Mutating a nanobody against an AlpA family phage regulatory protein

Target, the AlpA family phage regulatory protein of Chromobacterium violaceum: MPPHVITLPETGYIRQPLLVGEAKSGKPGILPFSVSTLWRRVRAGTFPAPIKLSDRVTAWKAEDIREWLDSQNRAA

Starting nanobody, numbered sequentially along its chain: QVKLQESGGGLVQPGGSLRLSCASSVPFIGFLWRGWYRQAPGKQRELVAGIFSNGNAIYADSVKGRFTISRDDAKNTVFLQMNSLTTEDTAVYYCNAMTISLLTLMAYWGQGTQVTVSS

Here is the predicted structure of the unmutated complex.
């Protein structure tokens, strides 16, 4: 579940646990997505694709996450 | 201060329907997100459904096809229509909303409304 207040970074990278939380730790993410929903939307092109920073590190550009949030915040 | 108030919970037989409502003390029209989470005894709170300002809706896999999220921005209300209920849907349902300003996300929660599905 989302925390009361979170400030997003202006630049840099955002890892999956910040977005959707981590079940093992119980830490909530900022998005109302499960891990499976996140990846389904990435595959469908309805959520920004991540970048591999290394073989074991996948992350999203902070700017892409903000742009996606802005697009959800526009009135339909 | 933003306050969210749920209503519409209660006792219903399996296969039945309920409609939950969540009213906001301030206009929802400027909110990024409004929706519903639920928590059954001994379980973690989980997403049920919700809708972004632009109309994009999200549903948990377990409720797709049975539950429908909707909103009435003129009444500052978000609704959850729950059909084909089963005992697995028994939980406290919480209204949740989020705002965003610049880089800051703020989340708000209601007190919850009990839904009990039992014979």
């Amino acid at each position: 579940m989302p925390p009361h207040v979170i400030t997003l970074p202006e630049t840099g990278y955002i890892r999956q646990p910040l977005l959707v939380g981590e079940a093992k730790s119980g830490k909530p993410g900022i998005l109302p997505f499960s891990v499976s929903t996140l990846w389904r939307r990435v595959r469908a092109g309805t959520f920004p694709a991540p970048i591999k920073l290394s073989d074991r590190v996948t992350a999203w550009k902070a700017e892409d996450i903000r742009e996606w949030l802005d697009s959800q915040n526009r009135a339909a | 201060q933003v306050k969210l108030q749920e209503s519409g919970g209660g006792l219903v037989q399996p296969g039945g329907s309920l409609r939950l409502s969540c009213a906001s003390s301030v206009p929802f029209i400027g909110f990024l997100w409004r929706g519903w989470y639920r928590q059954a005894p001994g379980k973690q709170r989980e997403l049920v459904a919700g809708i972004f300002s632009n109309g994009n809706a999200i549903y948990a896999d377990s409720v797709k096809g049975r539950f429908t999220i909707s909103r009435d921005d003129a009444k500052n209300t978000v609704f959850l229509q729950m059909n084909s209920l089963t005992t697995e849907d028994t939980a406290v349902y919480y209204c949740n909303a989020m705002t965003i300003s610049l880089l800051t996300l703020m989340a708000y929660w209601g007190q919850g409304t009990q839904v009990t599905v039992s014979s």

Every structure and every effect on binding here is a computer's prediction, not a measurement.

1. The first candidate combines G30V, F52I, N54D and L103Q. Binder Gly30 grazes target Asn73, Phe52 rests against target Pro32, Trp68 and Gln72, and Asn54 hydrogen-bonds to target Ser71, Gln72 and Arg74. Binder Leu103 pairs backbones with target Leu8 and touches Glu10 and Arg66. Is predicted binding better, worse or the same? Result: Far worse. No reliable pose emerges, so the contacts cannot single out a cause. The starting design remains the incumbent.

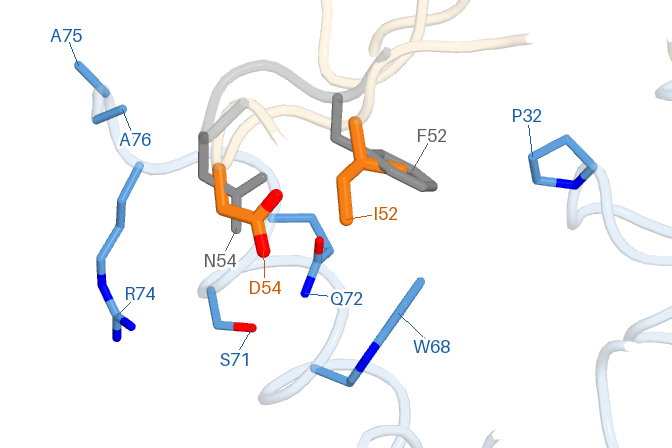
N54D and F52I on the incumbent's pose near target Pro32, Trp68 and Gln72, with old side chains gray, new ones orange and target residues blue. These views use one predicted model apiece and draw its polar contacts as dashes; only those that persist from model to model count as bonds in the text.

2. In CDR2, binder Ile58 leans on target Phe33. Does I58V improve or worsen binding? Result: It improves predicted binding. Valine keeps the contact, and neighboring binder Ala57 gains a backbone hydrogen bond to target Arg41. Trimming one carbon may let this stretch settle closer while still offering the aromatic ring a nonpolar partner. I58V is carried forward.

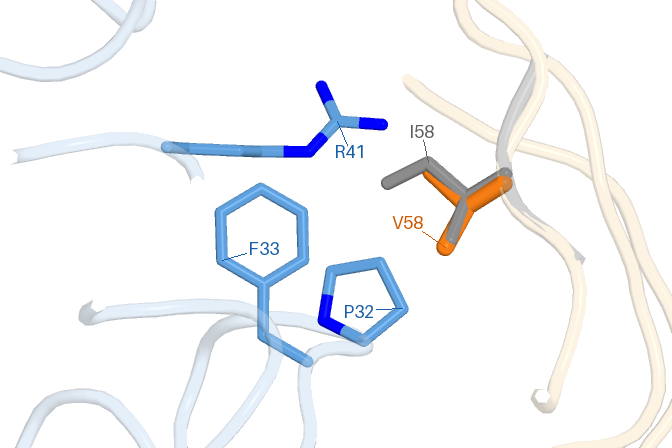
I58V beside target Pro32, Phe33 and Arg41.

3. Binder Asn54, also in CDR2, bonds with target Ser71, Gln72 and Arg74 where a helix ends. Is N54Y an upgrade? Result: No, a large predicted downgrade. The binder can no longer be placed with confidence, and this time a single mutation is responsible. With the two backbones so close, there is probably little room for a tyrosine ring.

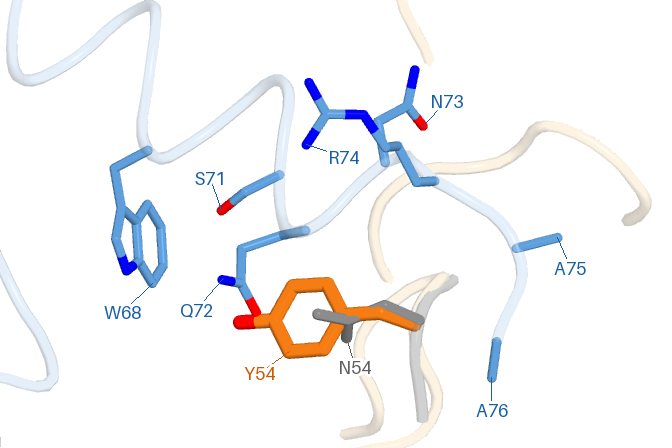
N54Y on the incumbent's pose near target Ser71, Gln72 and Arg74.

4. The next candidate changes that same asparagine with N54S and adds L105I in CDR3, where Leu105 pairs backbones with target Ile6 and touches Leu8 and Ile30. Does this do anything to binding at all? Result: Yes, it is predicted to strengthen it. Ser54 gives up the bond to target Ser71 but keeps those to Gln72 and Arg74. Ile105 holds target Ile6 and Leu8 while losing Ile30. Serine may fit more easily, and isoleucine's branching suits an extended strand, but neither is tested alone. Both join the incumbent.

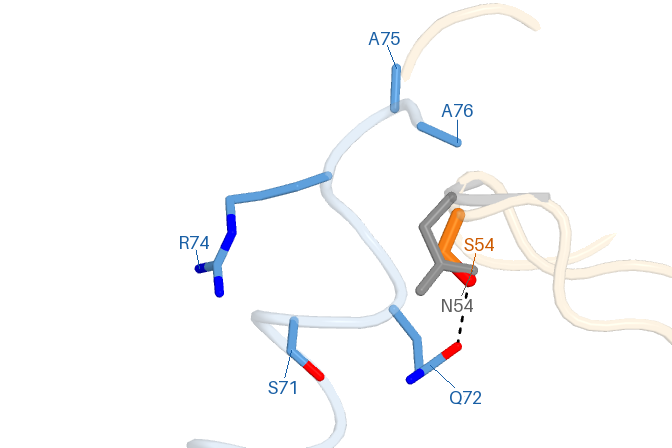
N54S beside target Ser71, Gln72 and Arg74.

5. Binder Ser53 hydrogen-bonds to the backbone of target Gln72 and Asn73, while binder Ala107 pairs backbones with target His4. Imagine the incumbent with only S53L and A107S added: how would its affinity compare? Result: Lower predicted affinity. Ser107 keeps its pairing, while Leu53 trades hydrogen bonds for packing against target Asn73 and Arg74. That trade may be costly in this setting, or serine may suit position 107 poorly.

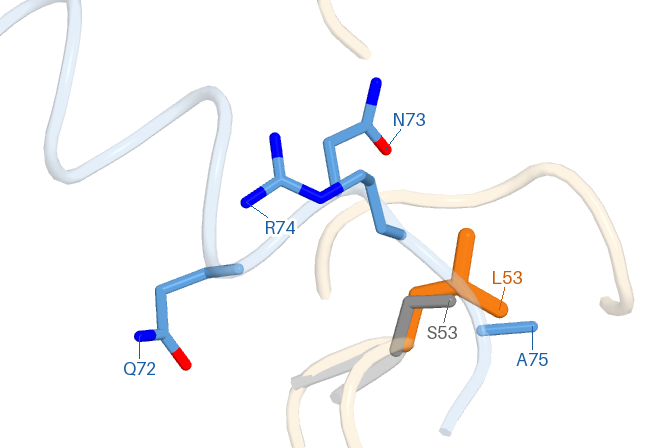
S53L beside target Gln72, Asn73 and Arg74.

6. Now take F31Y, G55A, I100V and L102I together. Binder Ile100 sits against target Leu69 and Asn73, whereas binder Phe31, Gly55 and Leu102 merely brush target Asn73, Ala76 and Arg66, respectively. Is this candidate better than the incumbent, worse or the same? Result: Far worse in the prediction, with no dependable complex to inspect. Conservative mutations can still disturb a loop, and glycine allows backbone angles that alanine resists, though the cause here is unresolved.

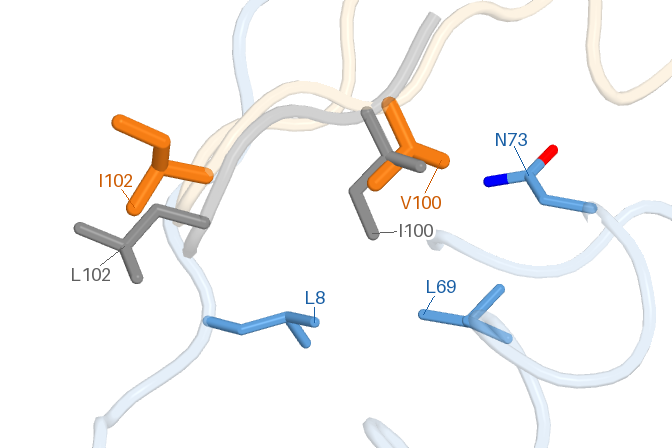
I100V and L102I near target Leu8, Leu69 and Asn73.

7. Binder Ala57 uses its backbone to hydrogen-bond with target Arg41. Does A57L improve or worsen binding? Result: It worsens computed binding. That bond survives, but framework Asp61 of the binder loses one to target Ser36. Leucine finds no new partner, so its bulk may unsettle the loop without offering anything in return.

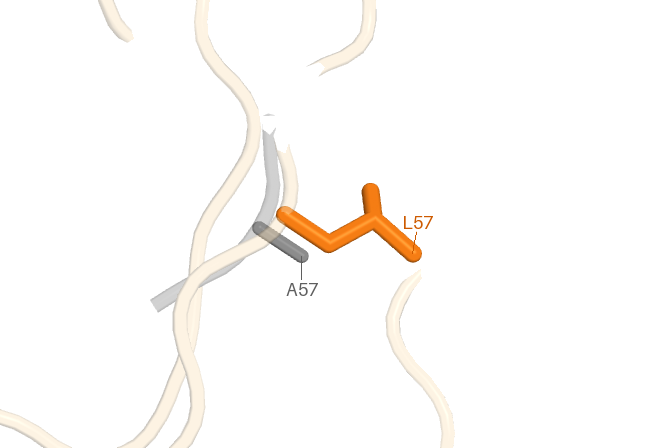
A57L, with no target residue near enough to draw.

8. Binder Trp33 in CDR1 and Met98 in CDR3 both press on target Pro32. Is W33F with M98I an upgrade? Result: No, a steep predicted downgrade. No convincing bound arrangement is found. Reshaping both side chains at once may spoil the nonpolar seat for the proline, but that does not tell us how either mutation behaves separately.

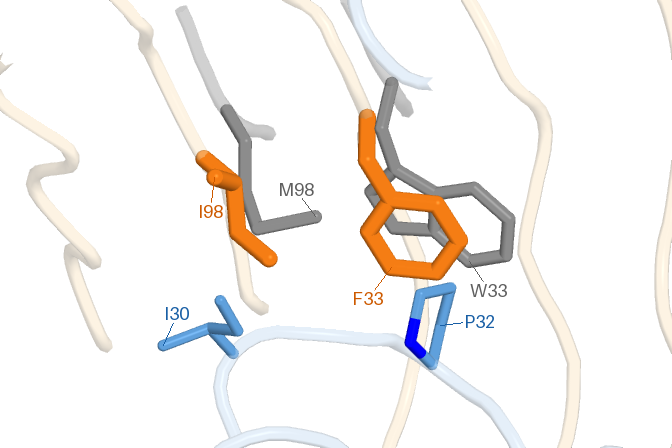
W33F and M98I near target Ile30 and Pro32.

9. Consider W33F, S53L, I100L and M106Y. Binder Trp33 meets target Pro32, Ser53 bonds to target Gln72 and Asn73, Ile100 touches target Leu69 and Asn73, and Met106 lies on target Val5. Does the combination change binding at all? Result: Yes, modelled binding strengthens. Binder Phe33, Leu100 and Tyr106 keep their predecessors' partners, and Leu53 lies along target Asn73, Arg74 and Ala75. Binder Thr104 gains a hydrogen bond to target Thr7, and Ile105 now reaches target Ile30, suggesting a better-seated CDR3. W33F and S53L each appeared in a losing candidate, so their companions seem to matter. All four are carried forward.

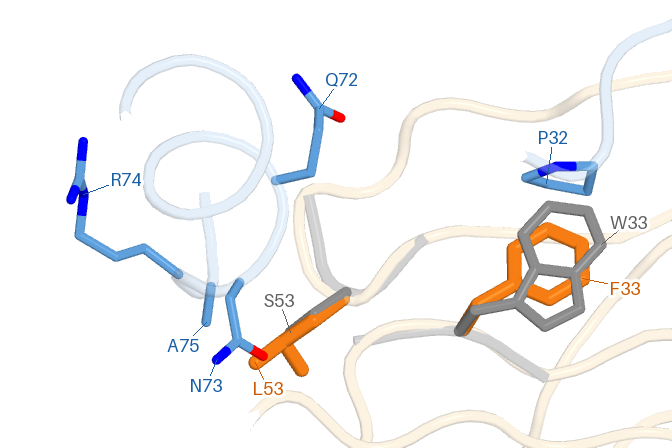
S53L and W33F with target Pro32, Asn73, Arg74 and Ala75.

10. Binder Asn56 hydrogen-bonds to target Arg41 and Gln72, while binder Tyr106, Ala107 and Tyr108 run along target Val5, His4 and Pro3. Suppose we make N56L, Y106F, A107R and Y108L: how would affinity compare? Result: It is expected to be lower. Phe106 and Leu108 keep their partners, and Arg107 adds packing against target His4 and a bond to the Gly29 backbone. Leu56 touches target Arg41 and Trp68, but its side chain cannot hydrogen-bond. Binder Ala57, Leu100 and Thr104 also lose their links to target Arg41, Asn73 and Thr7, respectively. The lost polar bonds plausibly outweigh the gains.

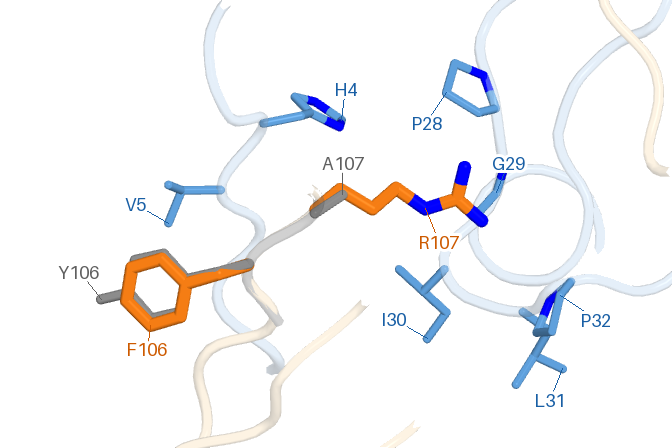
A107R and Y106F near target His4, Val5 and Gly29.

11. Next come F52I, N56Y, T104N and Y108F. Binder Phe52 nestles among target Pro32, Phe33, Trp68 and Gln72. Binder Asn56 bonds to target Arg41 and Gln72, Thr104 bonds to target Thr7, and Tyr108 touches target Pro3. Is binding better, worse or the same? Result: It is predicted to be far worse, and the pose becomes uncertain. Both candidates containing F52I fare badly, which suggests that this aromatic patch prefers a flat ring, although other mutations accompany it each time.

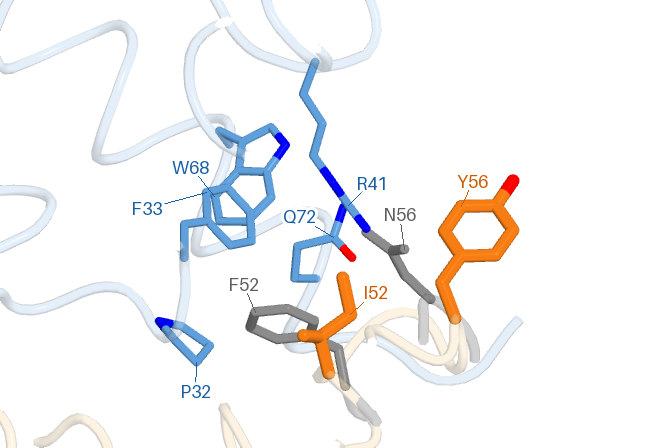
F52I and N56Y on the incumbent's pose among target Pro32, Phe33, Arg41, Trp68 and Gln72.

12. Binder Leu53 and Ser54 together hold target Gln72 through Ala75. Binder Ile105 and Ala107 pair backbones with target Ile6 and His4, and the former also touches target Ile30. Do L53D, S54M, I105Y and A107N improve or worsen binding? Result: They sharply worsen predicted binding, leaving no trustworthy placement. Larger side chains may crowd both regions of backbone pairing, and aspartate brings charge to a packing position, but their effects cannot be separated.

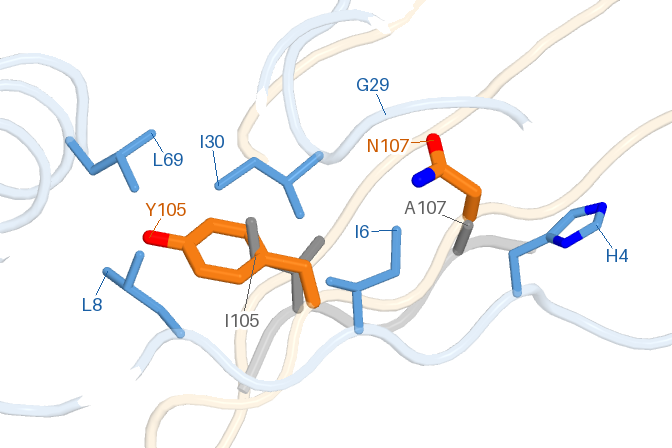
I105Y and A107N near target His4, Ile6, Leu8 and Ile30.

13. Binder Ser54 bonds to target Gln72 and Arg74, and Leu100 rests on target Leu69 and Asn73. Is S54N with L100F an upgrade? Result: No, a computed downgrade. Asn54 recovers the bond to target Ser71, while Phe100 contacts target Leu8 and Leu69 and bonds through its backbone to Asn73. These added contacts do not explain the decline, though the larger residues may fit less comfortably.

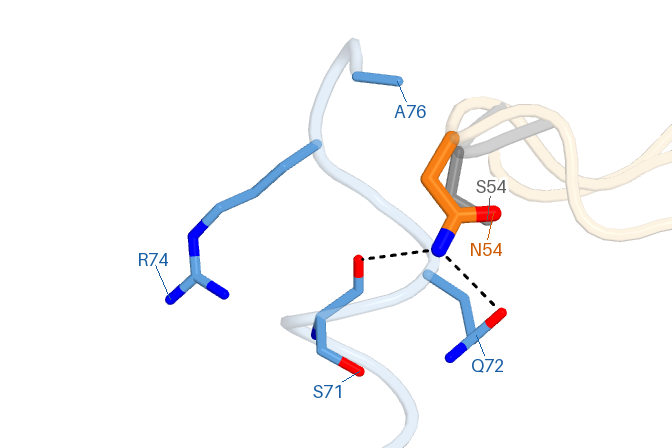
S54N beside target Ser71, Gln72 and Arg74.

14. In CDR1, binder Phe31 only skims target Asn73. Does F31L do anything to binding? Result: Not really, it is predicted to be neutral. Leucine makes the same glancing contact, so the ring probably contributes little at this edge. The incumbent keeps Phe31.

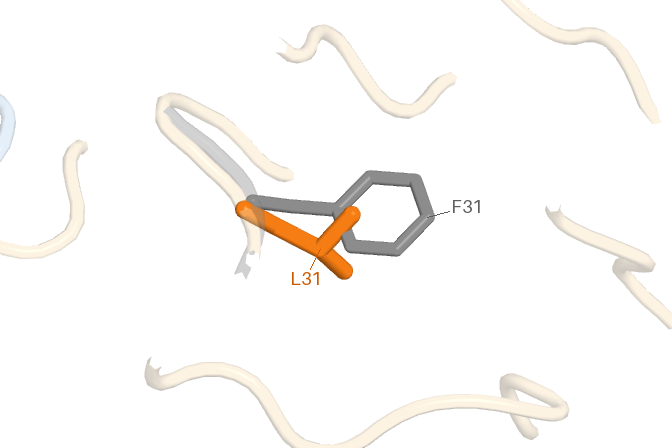
F31L, with no target residue close enough to show.

15. Binder Ala57 still makes its backbone bond to target Arg41. Picture the present incumbent altered only by A57L: how would its affinity compare? Result: Lower modelled affinity. The bond persists, and this time no contact is lost elsewhere, so the contacts leave the drop unexplained. The same outcome in two backgrounds suggests that the loop prefers a small residue here.

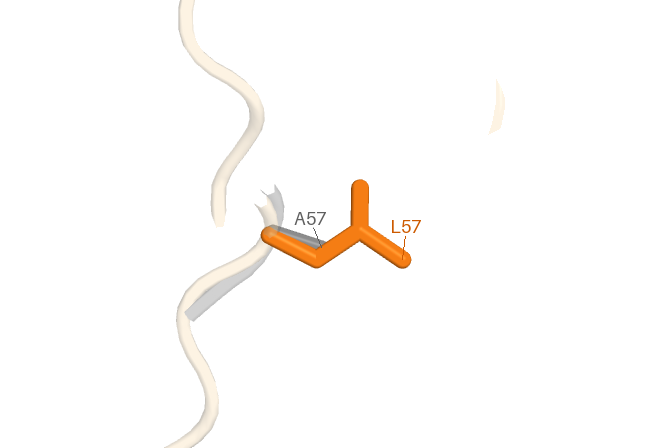
A57L, with no target residue within drawing distance.

16. Binder Tyr106 lies against target Val5. Is Y106S better than the incumbent, worse or the same? Result: About the same for predicted binding. Serine only grazes target His4 and Val5, so this stretch probably depends more on the flanking backbone bonds than on the ring. The incumbent keeps Tyr106.

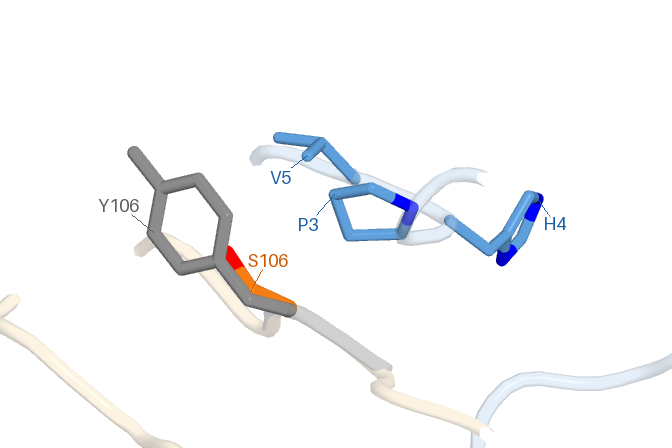
Y106S beside target Pro3, His4 and Val5.

The best design is candidate 9, which carries W33F, S53L, N54S, I58V, I100L, L105I and M106Y. Its interface is confidently modelled, and it is predicted to bind far better than the starting nanobody.

Final sequence: QVKLQESGGGLVQPGGSLRLSCASSVPFIGFLFRGWYRQAPGKQRELVAGIFLSGNAVYADSVKGRFTISRDDAKNTVFLQMNSLTTEDTAVYYCNAMTLSLLTIYAYWGQGTQVTVSS

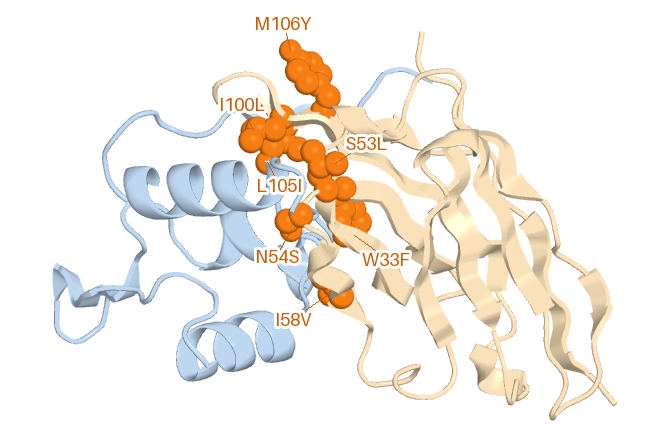
The whole final complex, with the target pale blue, the binder pale orange and side chains that differ from the start as orange spheres.

What, then, does this target want? The predictions favor a CDR3 that lies along the target's strand, with binder Leu103, Ile105 and Ala107 pairing backbones with target Leu8, Ile6 and His4, and binder Thr104 bonding to target Thr7. They favor nonpolar side chains around target Pro32 and Phe33, supplied by binder Phe33, Leu47, Phe52, Met98 and a compact Val58. Along the target helix ending at Asn73, the favored combination has leucines at binder positions 53 and 100 and a small, polar Ser54. Binder Asn56 bridges target Arg41 and Gln72 with hydrogen bonds, while binder Asp61 forms a salt bridge with target Arg40.

Binder positions 31 and 106 appear tolerant. The clearest things to avoid, judging by single mutations, are tyrosine at 54 and leucine at 57. Less certainly, because the mutations come in groups, the predictions also disfavor removing the ring at 52, replacing Asn56 with a bulky residue, or enlarging Ala107.